# Fitting an antibody to a MoaD/ThiS family protein

An asparagine sat in a surface loop of the target, between a second asparagine and an arginine, with a side-chain amide able both to donate and to accept hydrogen bonds. The target was a MoaD/ThiS family protein from a Candidatus Bathyarchaeota archaeon, and the binder was an antibody Fv. All structures and outcomes here were model predictions, untested by experiment.

Target: MLARVVVRFFAWLREEIGVSEIVLDGLGSLADLLSDIRKSLGSRSGAIFEDDGSLRNNVVIAINNRIVSSERSFERISLRDGDIIDIMPLGSGG

Starting binder: VH: QVQLVQSGSELKKPGASVKVSCKASGYDFTDWATHWVRQAPGQGLEWMGWIFVLTGIPTYADDFKGRFVFSLDTSVSTAYLQISSLKAEDTAVYYCARSGDGGASFGYWGQGTLVTVSS VL: DIVMTQSPLSLPVTPGEPASISCKSSQSYLGNDFNYLLLAWYLQKPGQSPQLLIYWASTRASGVPDRFSGSGSGTDFTLKISRVEAEDVGVYYCKQAYMENAFGQGTKLEIK

HC and LC denote the antibody's heavy and light chains, each numbered sequentially. Every candidate was built on, and compared with, the best design so far, called the incumbent.

## CDR-H2 and the neighbouring loops

The starting antibody had no dependable placement on the target, so its residues had no known partners. The first candidate carried HC W50->K + HC G103->T, in CDR-H2 and CDR-H3. Introducing the pair lowered predicted affinity. An aromatic face had given way to a flexible cation, but the placement stayed uncertain and offered no explanation.

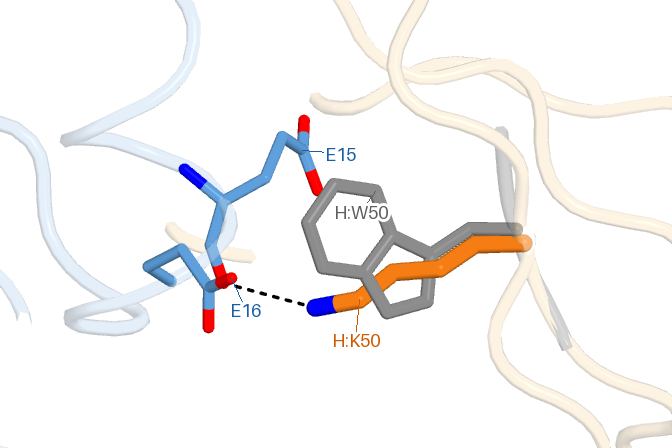
HC W50->K near target E15 and E16, old binder overlaid on the new pose, with the old side chain gray, the new one orange and target residues blue. Only one of the repeated predictions is pictured each time, with dashes for its possible hydrogen bonds; the discussion ignores those that don't recur across predictions.

Next came HC W32->Y + HC L54->N + HC G107->Q + LC N35->S, spanning all the heavy loops and CDR-L1. The set was likely a setback. It reduced hydrophobic surface at HC 32 and 54 without defining a binding site.

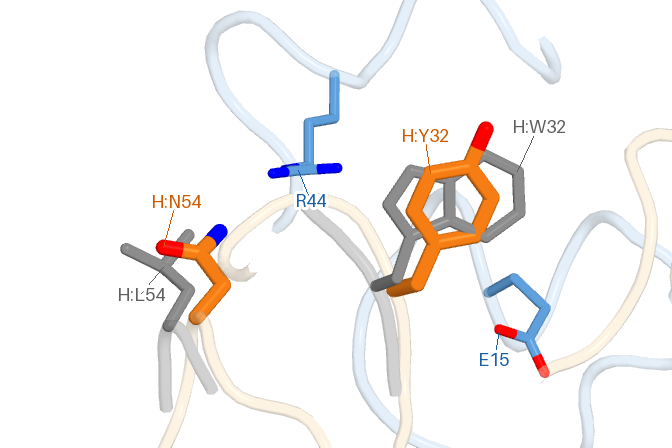
HC L54->N and HC W32->Y near target E15 and R44, old binder overlaid on the new pose.

HC F52->R + HC S99->Y put a charge in CDR-H2 and a large ring in CDR-H3. This rendered the binder less potent in the model, with no reliable contacts to show why.

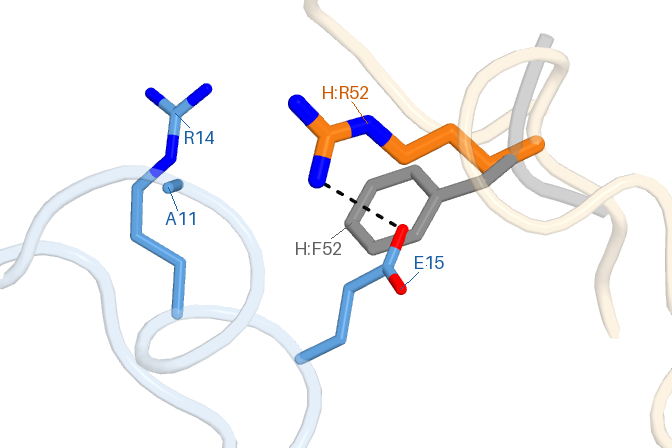
HC F52->R near target A11, R14 and E15, old binder overlaid on the new pose.

HC F52->Y + HC S99->I kept the ring at 52 and made 99 branched and nonpolar. Introducing these replacements reduced computed affinity, and the antibody again failed to settle.

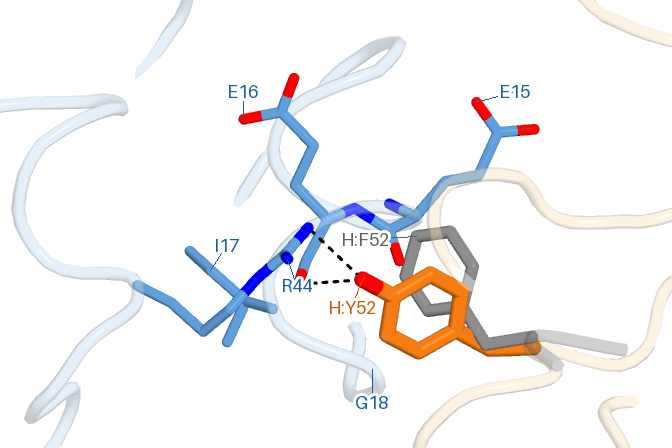
HC F52->Y near target E15, E16, I17, G18 and R44, old binder overlaid on the new pose.

## Where heavy and light loops meet

HC F52->Y + LC L30->D + LC F34->I + LC Y98->S added a charge to CDR-L1 and removed rings from CDR-L1 and CDR-L3. The combination was likely a step backward, though its uncertain placement singled out no replacement.

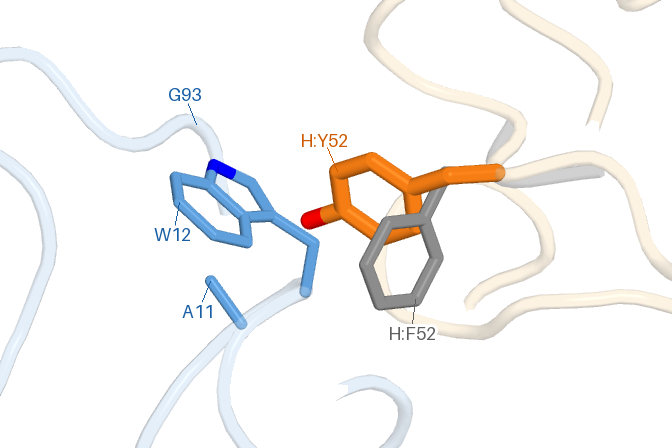
HC F52->Y near target A11, W12 and G93, old binder overlaid on the new pose.

HC F52->I + HC G102->R + LC L30->M + LC F34->I traded phenylalanines for isoleucines and gave CDR-H3 an arginine. It left the binder less potent by prediction, still without a trustworthy interface.

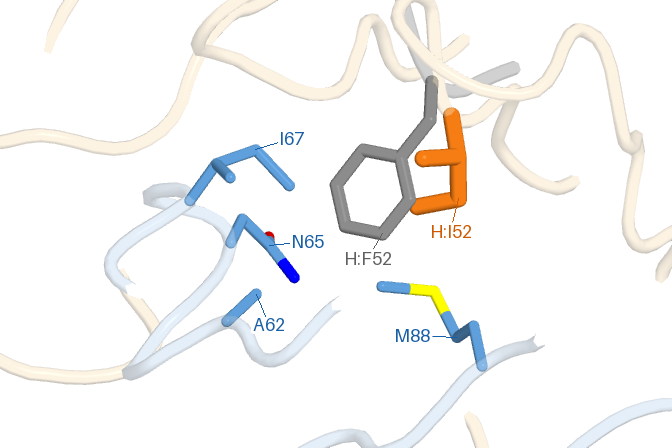
HC F52->I near target A62, N65, I67 and M88.

HC W32->Y + HC L54->N + HC G107->Q + LC D33->I revisited an earlier heavy-chain trio, now with an acid removed from CDR-L1. Introducing them lowered expected affinity. The trio had fared poorly with either light-chain partner, for no visible structural reason.

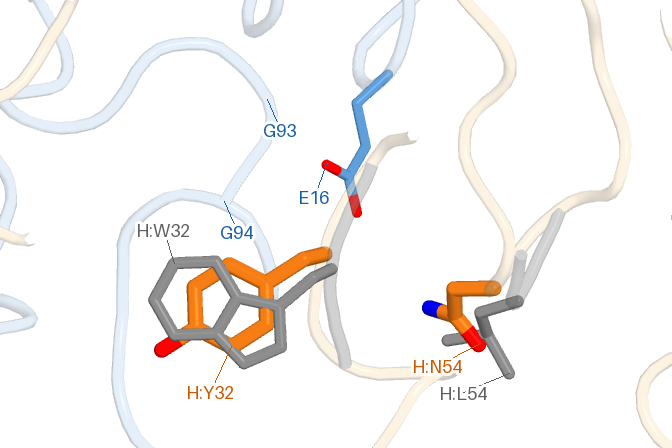
HC L54->N and HC W32->Y near target E16, G93 and G94, old binder overlaid on the new pose.

HC D31->E + HC L54->D + HC G103->S + LC Y98->N made the loops more polar and more acidic. This was likely a setback, and the binding geometry remained unresolved.

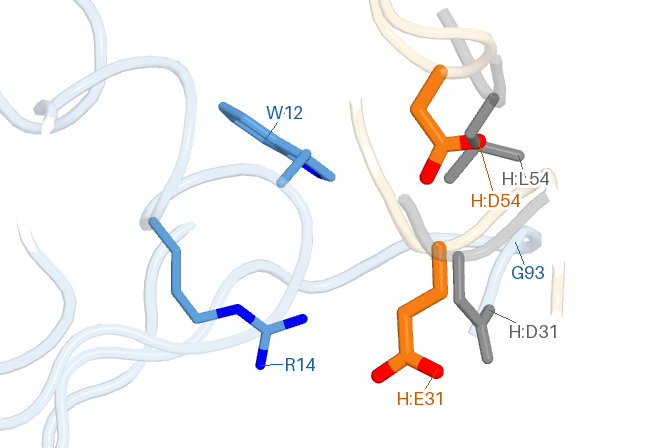
HC L54->D and HC D31->E near target W12, R14 and G93, old binder overlaid on the new pose.

## CDR-H3, CDR-L1 and their surroundings

HC G100->D + LC L37->F swapped a flexible CDR-H3 glycine for an acid and enlarged a CDR-L1 leucine. The pair rendered the modelled binder less potent, with no firm contacts to interpret.

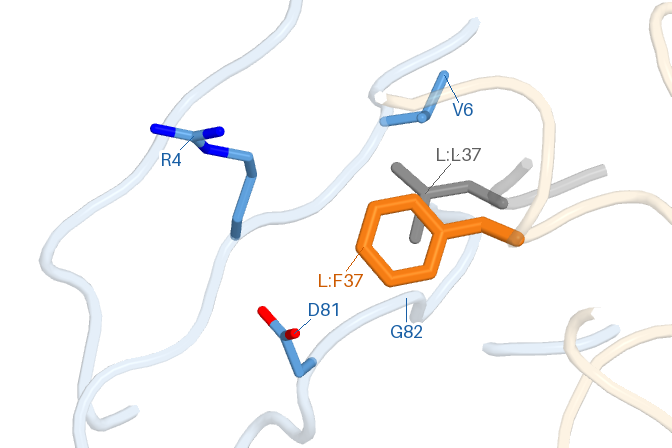
LC L37->F near target R4, V6, D81 and G82.

HC F52->E + LC L38->V exchanged a ring for a carboxylate and shortened another CDR-L1 leucine. Introducing both lowered predicted affinity and left the docking uncertain. The starting antibody remained the incumbent.

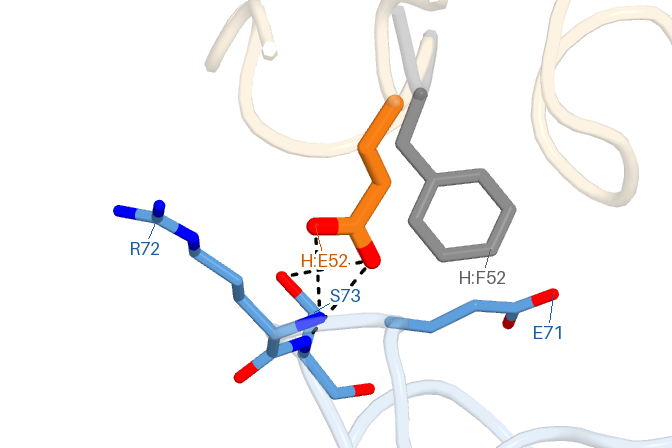
HC F52->E near target E71, R72 and S73, old binder overlaid on the new pose.

HC A104->Y + LC F34->I enlarged a CDR-H3 alanine and trimmed a CDR-L1 phenylalanine, neither of which had a known partner. The pair was likely an improvement, and it became the incumbent.

The antibody now had a well-defined position. HC Y104 lay against target R8, N64, N65 and I84, while LC I34 met the nearby strand at target R4. Tyrosine's broad ring and polar tip plausibly suited that mixed surface. Credit could not be divided, however, and LC F34->I had already appeared in losing combinations.

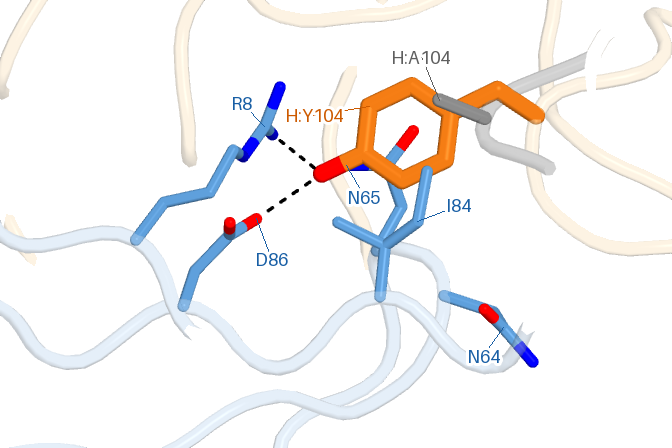
HC A104->Y near target R8, N64, N65, I84 and D86.

## The asparagine loop and the M88 patch

The next candidate was HC D31->E + HC T55->I + HC Y104->P + LC A97->D. HC D31 had shared a backbone hydrogen bond with target I67. HC T55 had touched target M88 and bonded backbone to backbone with G91. HC Y104 had covered the patch just described, and LC A97 had no lasting partner. The set rendered the binder more potent in the prediction, and all of it was carried forward.

HC E31 kept the backbone bond and formed a salt bridge with target R66, presumably thanks to its longer reach. HC I55 lost the G91 bond but nestled against both V60 and M88 of the target, a natural setting for a nonpolar side chain. HC P104 retained only target N64 and I84, perhaps compensating by stiffening its loop, and LC D97 merely grazed I84. No single replacement could claim the gain.

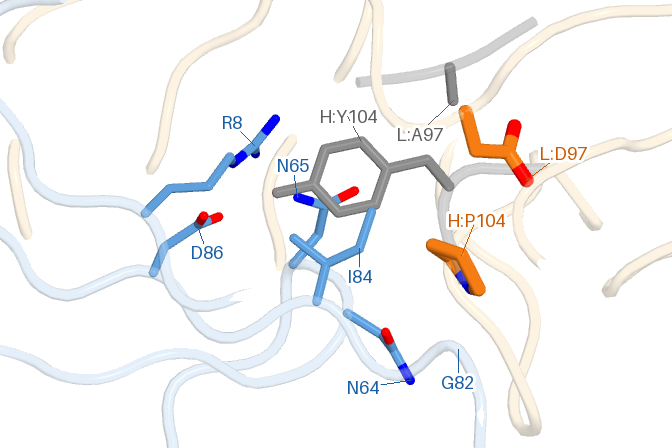
HC Y104->P and LC A97->D near target R8, N64, N65, G82, I84 and D86.

HC E31->I + HC F52->K + HC S99->F + LC I34->R followed. HC E31 had held target R66 and I67, HC F52 had rested on target A62, N65, I67 and M88, and HC S99 had hydrogen-bonded to N65. LC I34 had lain against target R4, V6 and V23. Introducing these replacements sharply lowered predicted affinity.

The defined binding position vanished. Several causes were plausible: the salt bridge and serine hydroxyl were gone, a lysine faced a largely nonpolar patch, and an arginine approached the like-charged target R4.

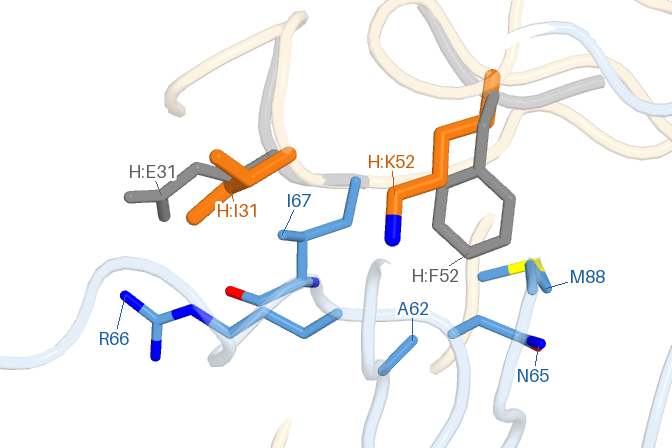
HC F52->K and HC E31->I near target A62, N65, R66, I67 and M88, variant overlaid on the earlier design's pose.

HC I55->S + HC P104->N put polar residues where the isoleucine had touched target V60 and M88, and the proline target N64 and I84. This was likely a major setback.

HC S55 kept only M88 and HC N104 only I84. A new backbone hydrogen bond between HC D101 and target R80 did not make up the difference. Reduced packing, and perhaps a looser CDR-H3, seemed the likeliest causes.

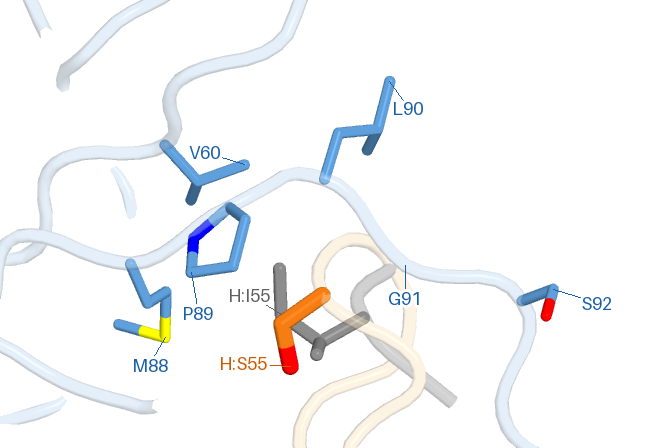
HC I55->S near target V60, M88, P89, L90, G91 and S92.

HC F52->Y + LC M99->E altered the ring lying on target A62, N65, I67 and M88, along with a CDR-L3 methionine that had no regular partner. The pair rendered the binder more potent by computation and became the incumbent.

HC Y52 preserved the packing and added a hydrogen bond to target N65, while LC E99 still made no persistent contact. The hydroxyl was thus the likelier contributor, although it was never tested alone. The same tyrosine had appeared in losing candidates earlier, so its value probably depended on the accompanying replacements and an established interface.

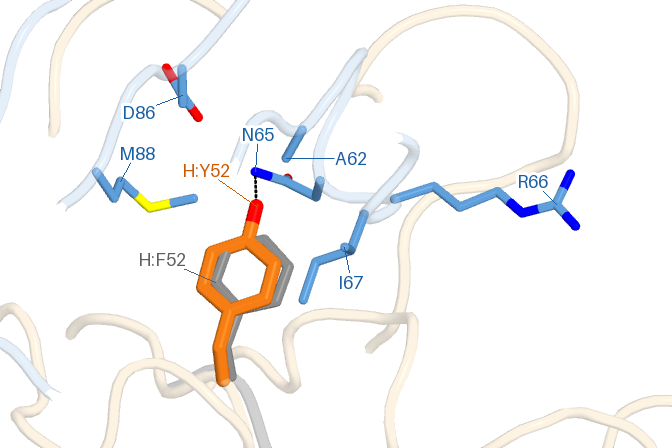
HC F52->Y near target A62, N65, R66, I67, D86 and M88.

## CDR-L1 and the strand carrying R4

HC P58->T + LC D33->L replaced a CDR-H2 proline with no stable target contact and an aspartate that had formed a salt bridge with target R4. Introducing them lowered modelled affinity.

LC L33 could only lean against R4, and HC T58 found no partner. Elsewhere HC Y52 gained packing and a hydrogen bond with target D86, and HC I55 reached target L90. The lost charge pair probably outweighed these gains, though removing the proline may also have mattered.

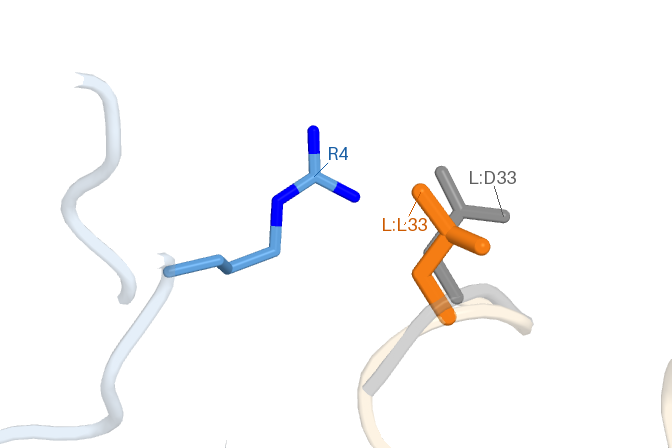
LC D33->L near target R4.

LC L30->D + LC D33->L changed the same R4-binding aspartate and a leucine that had sat on target V6, E21 and V23. The pair was likely a severe setback.

LC D30 lost steady contact, LC L33 only brushed R4, and LC L37 came away from target G82. An acid was probably ill suited to a patch of valines beside a glutamate. The steeper fall than in the previous candidate pointed toward LC L30->D, without isolating it.

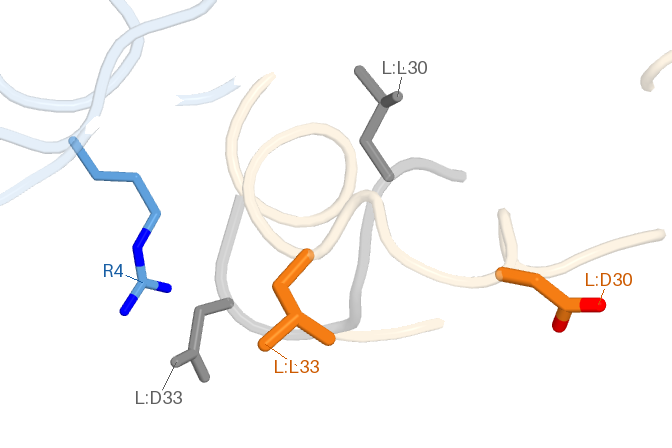
LC L30->D and LC D33->L near target R4, old binder overlaid on the new pose.

## What the target wanted

The best design overall was the incumbent established by HC F52->Y + LC M99->E. It also carried HC D31->E + HC T55->I + HC A104->P + LC F34->I + LC A97->D. It had a confidently modelled interface and was predicted to bind far better than the start.

Final binder: VH: QVQLVQSGSELKKPGASVKVSCKASGYDFTEWATHWVRQAPGQGLEWMGWIYVLIGIPTYADDFKGRFVFSLDTSVSTAYLQISSLKAEDTAVYYCARSGDGGPSFGYWGQGTLVTVSS VL: DIVMTQSPLSLPVTPGEPASISCKSSQSYLGNDINYLLLAWYLQKPGQSPQLLIYWASTRASGVPDRFSGSGSGTDFTLKISRVEAEDVGVYYCKQDYEENAFGQGTKLEIK

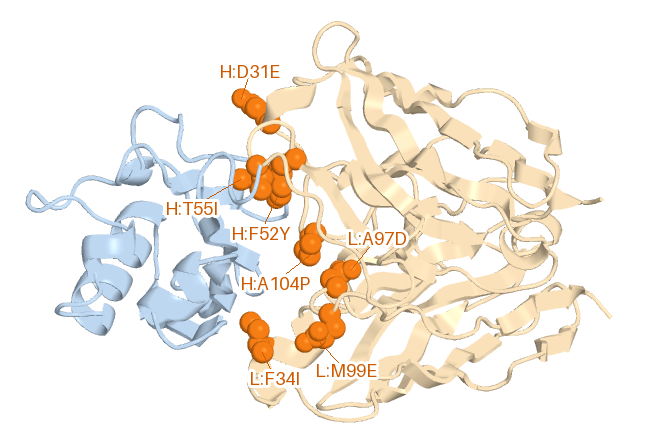
The final complex, with the target pale blue, the binder pale orange and side chains that differ from the start as orange spheres.

The predictions favored surrounding target N65 with hydrogen-bonding partners: the side chains of HC H35, Y52 and S99, and the backbone of HC A33. Around them, they favored an aromatic ring at HC 52 over target A62, I67 and M88, a branched hydrophobe at HC 55 against V60 and M88, and a ring at HC 104, ultimately proline, against N64 and I84. HC W32 and W50 added packing against target R66 and F10, respectively.

On the light chain, the predictions favored nonpolar LC L30 and I34 over the target's valines, with LC L37, L38 and W56 gathered around target G82. LC Y98 contributed both packing and hydrogen bonds at target R8 and E21. Acids suited the flanking arginines, with HC E31 facing target R66 and LC D33 facing target R4.

Although replacements were always tested in groups, the predictions argued against removing those acids, putting a charge at HC 52, LC 30 or LC 34, crowding HC 99 with a bulky residue, or placing small polar side chains at HC 55 and 104 together.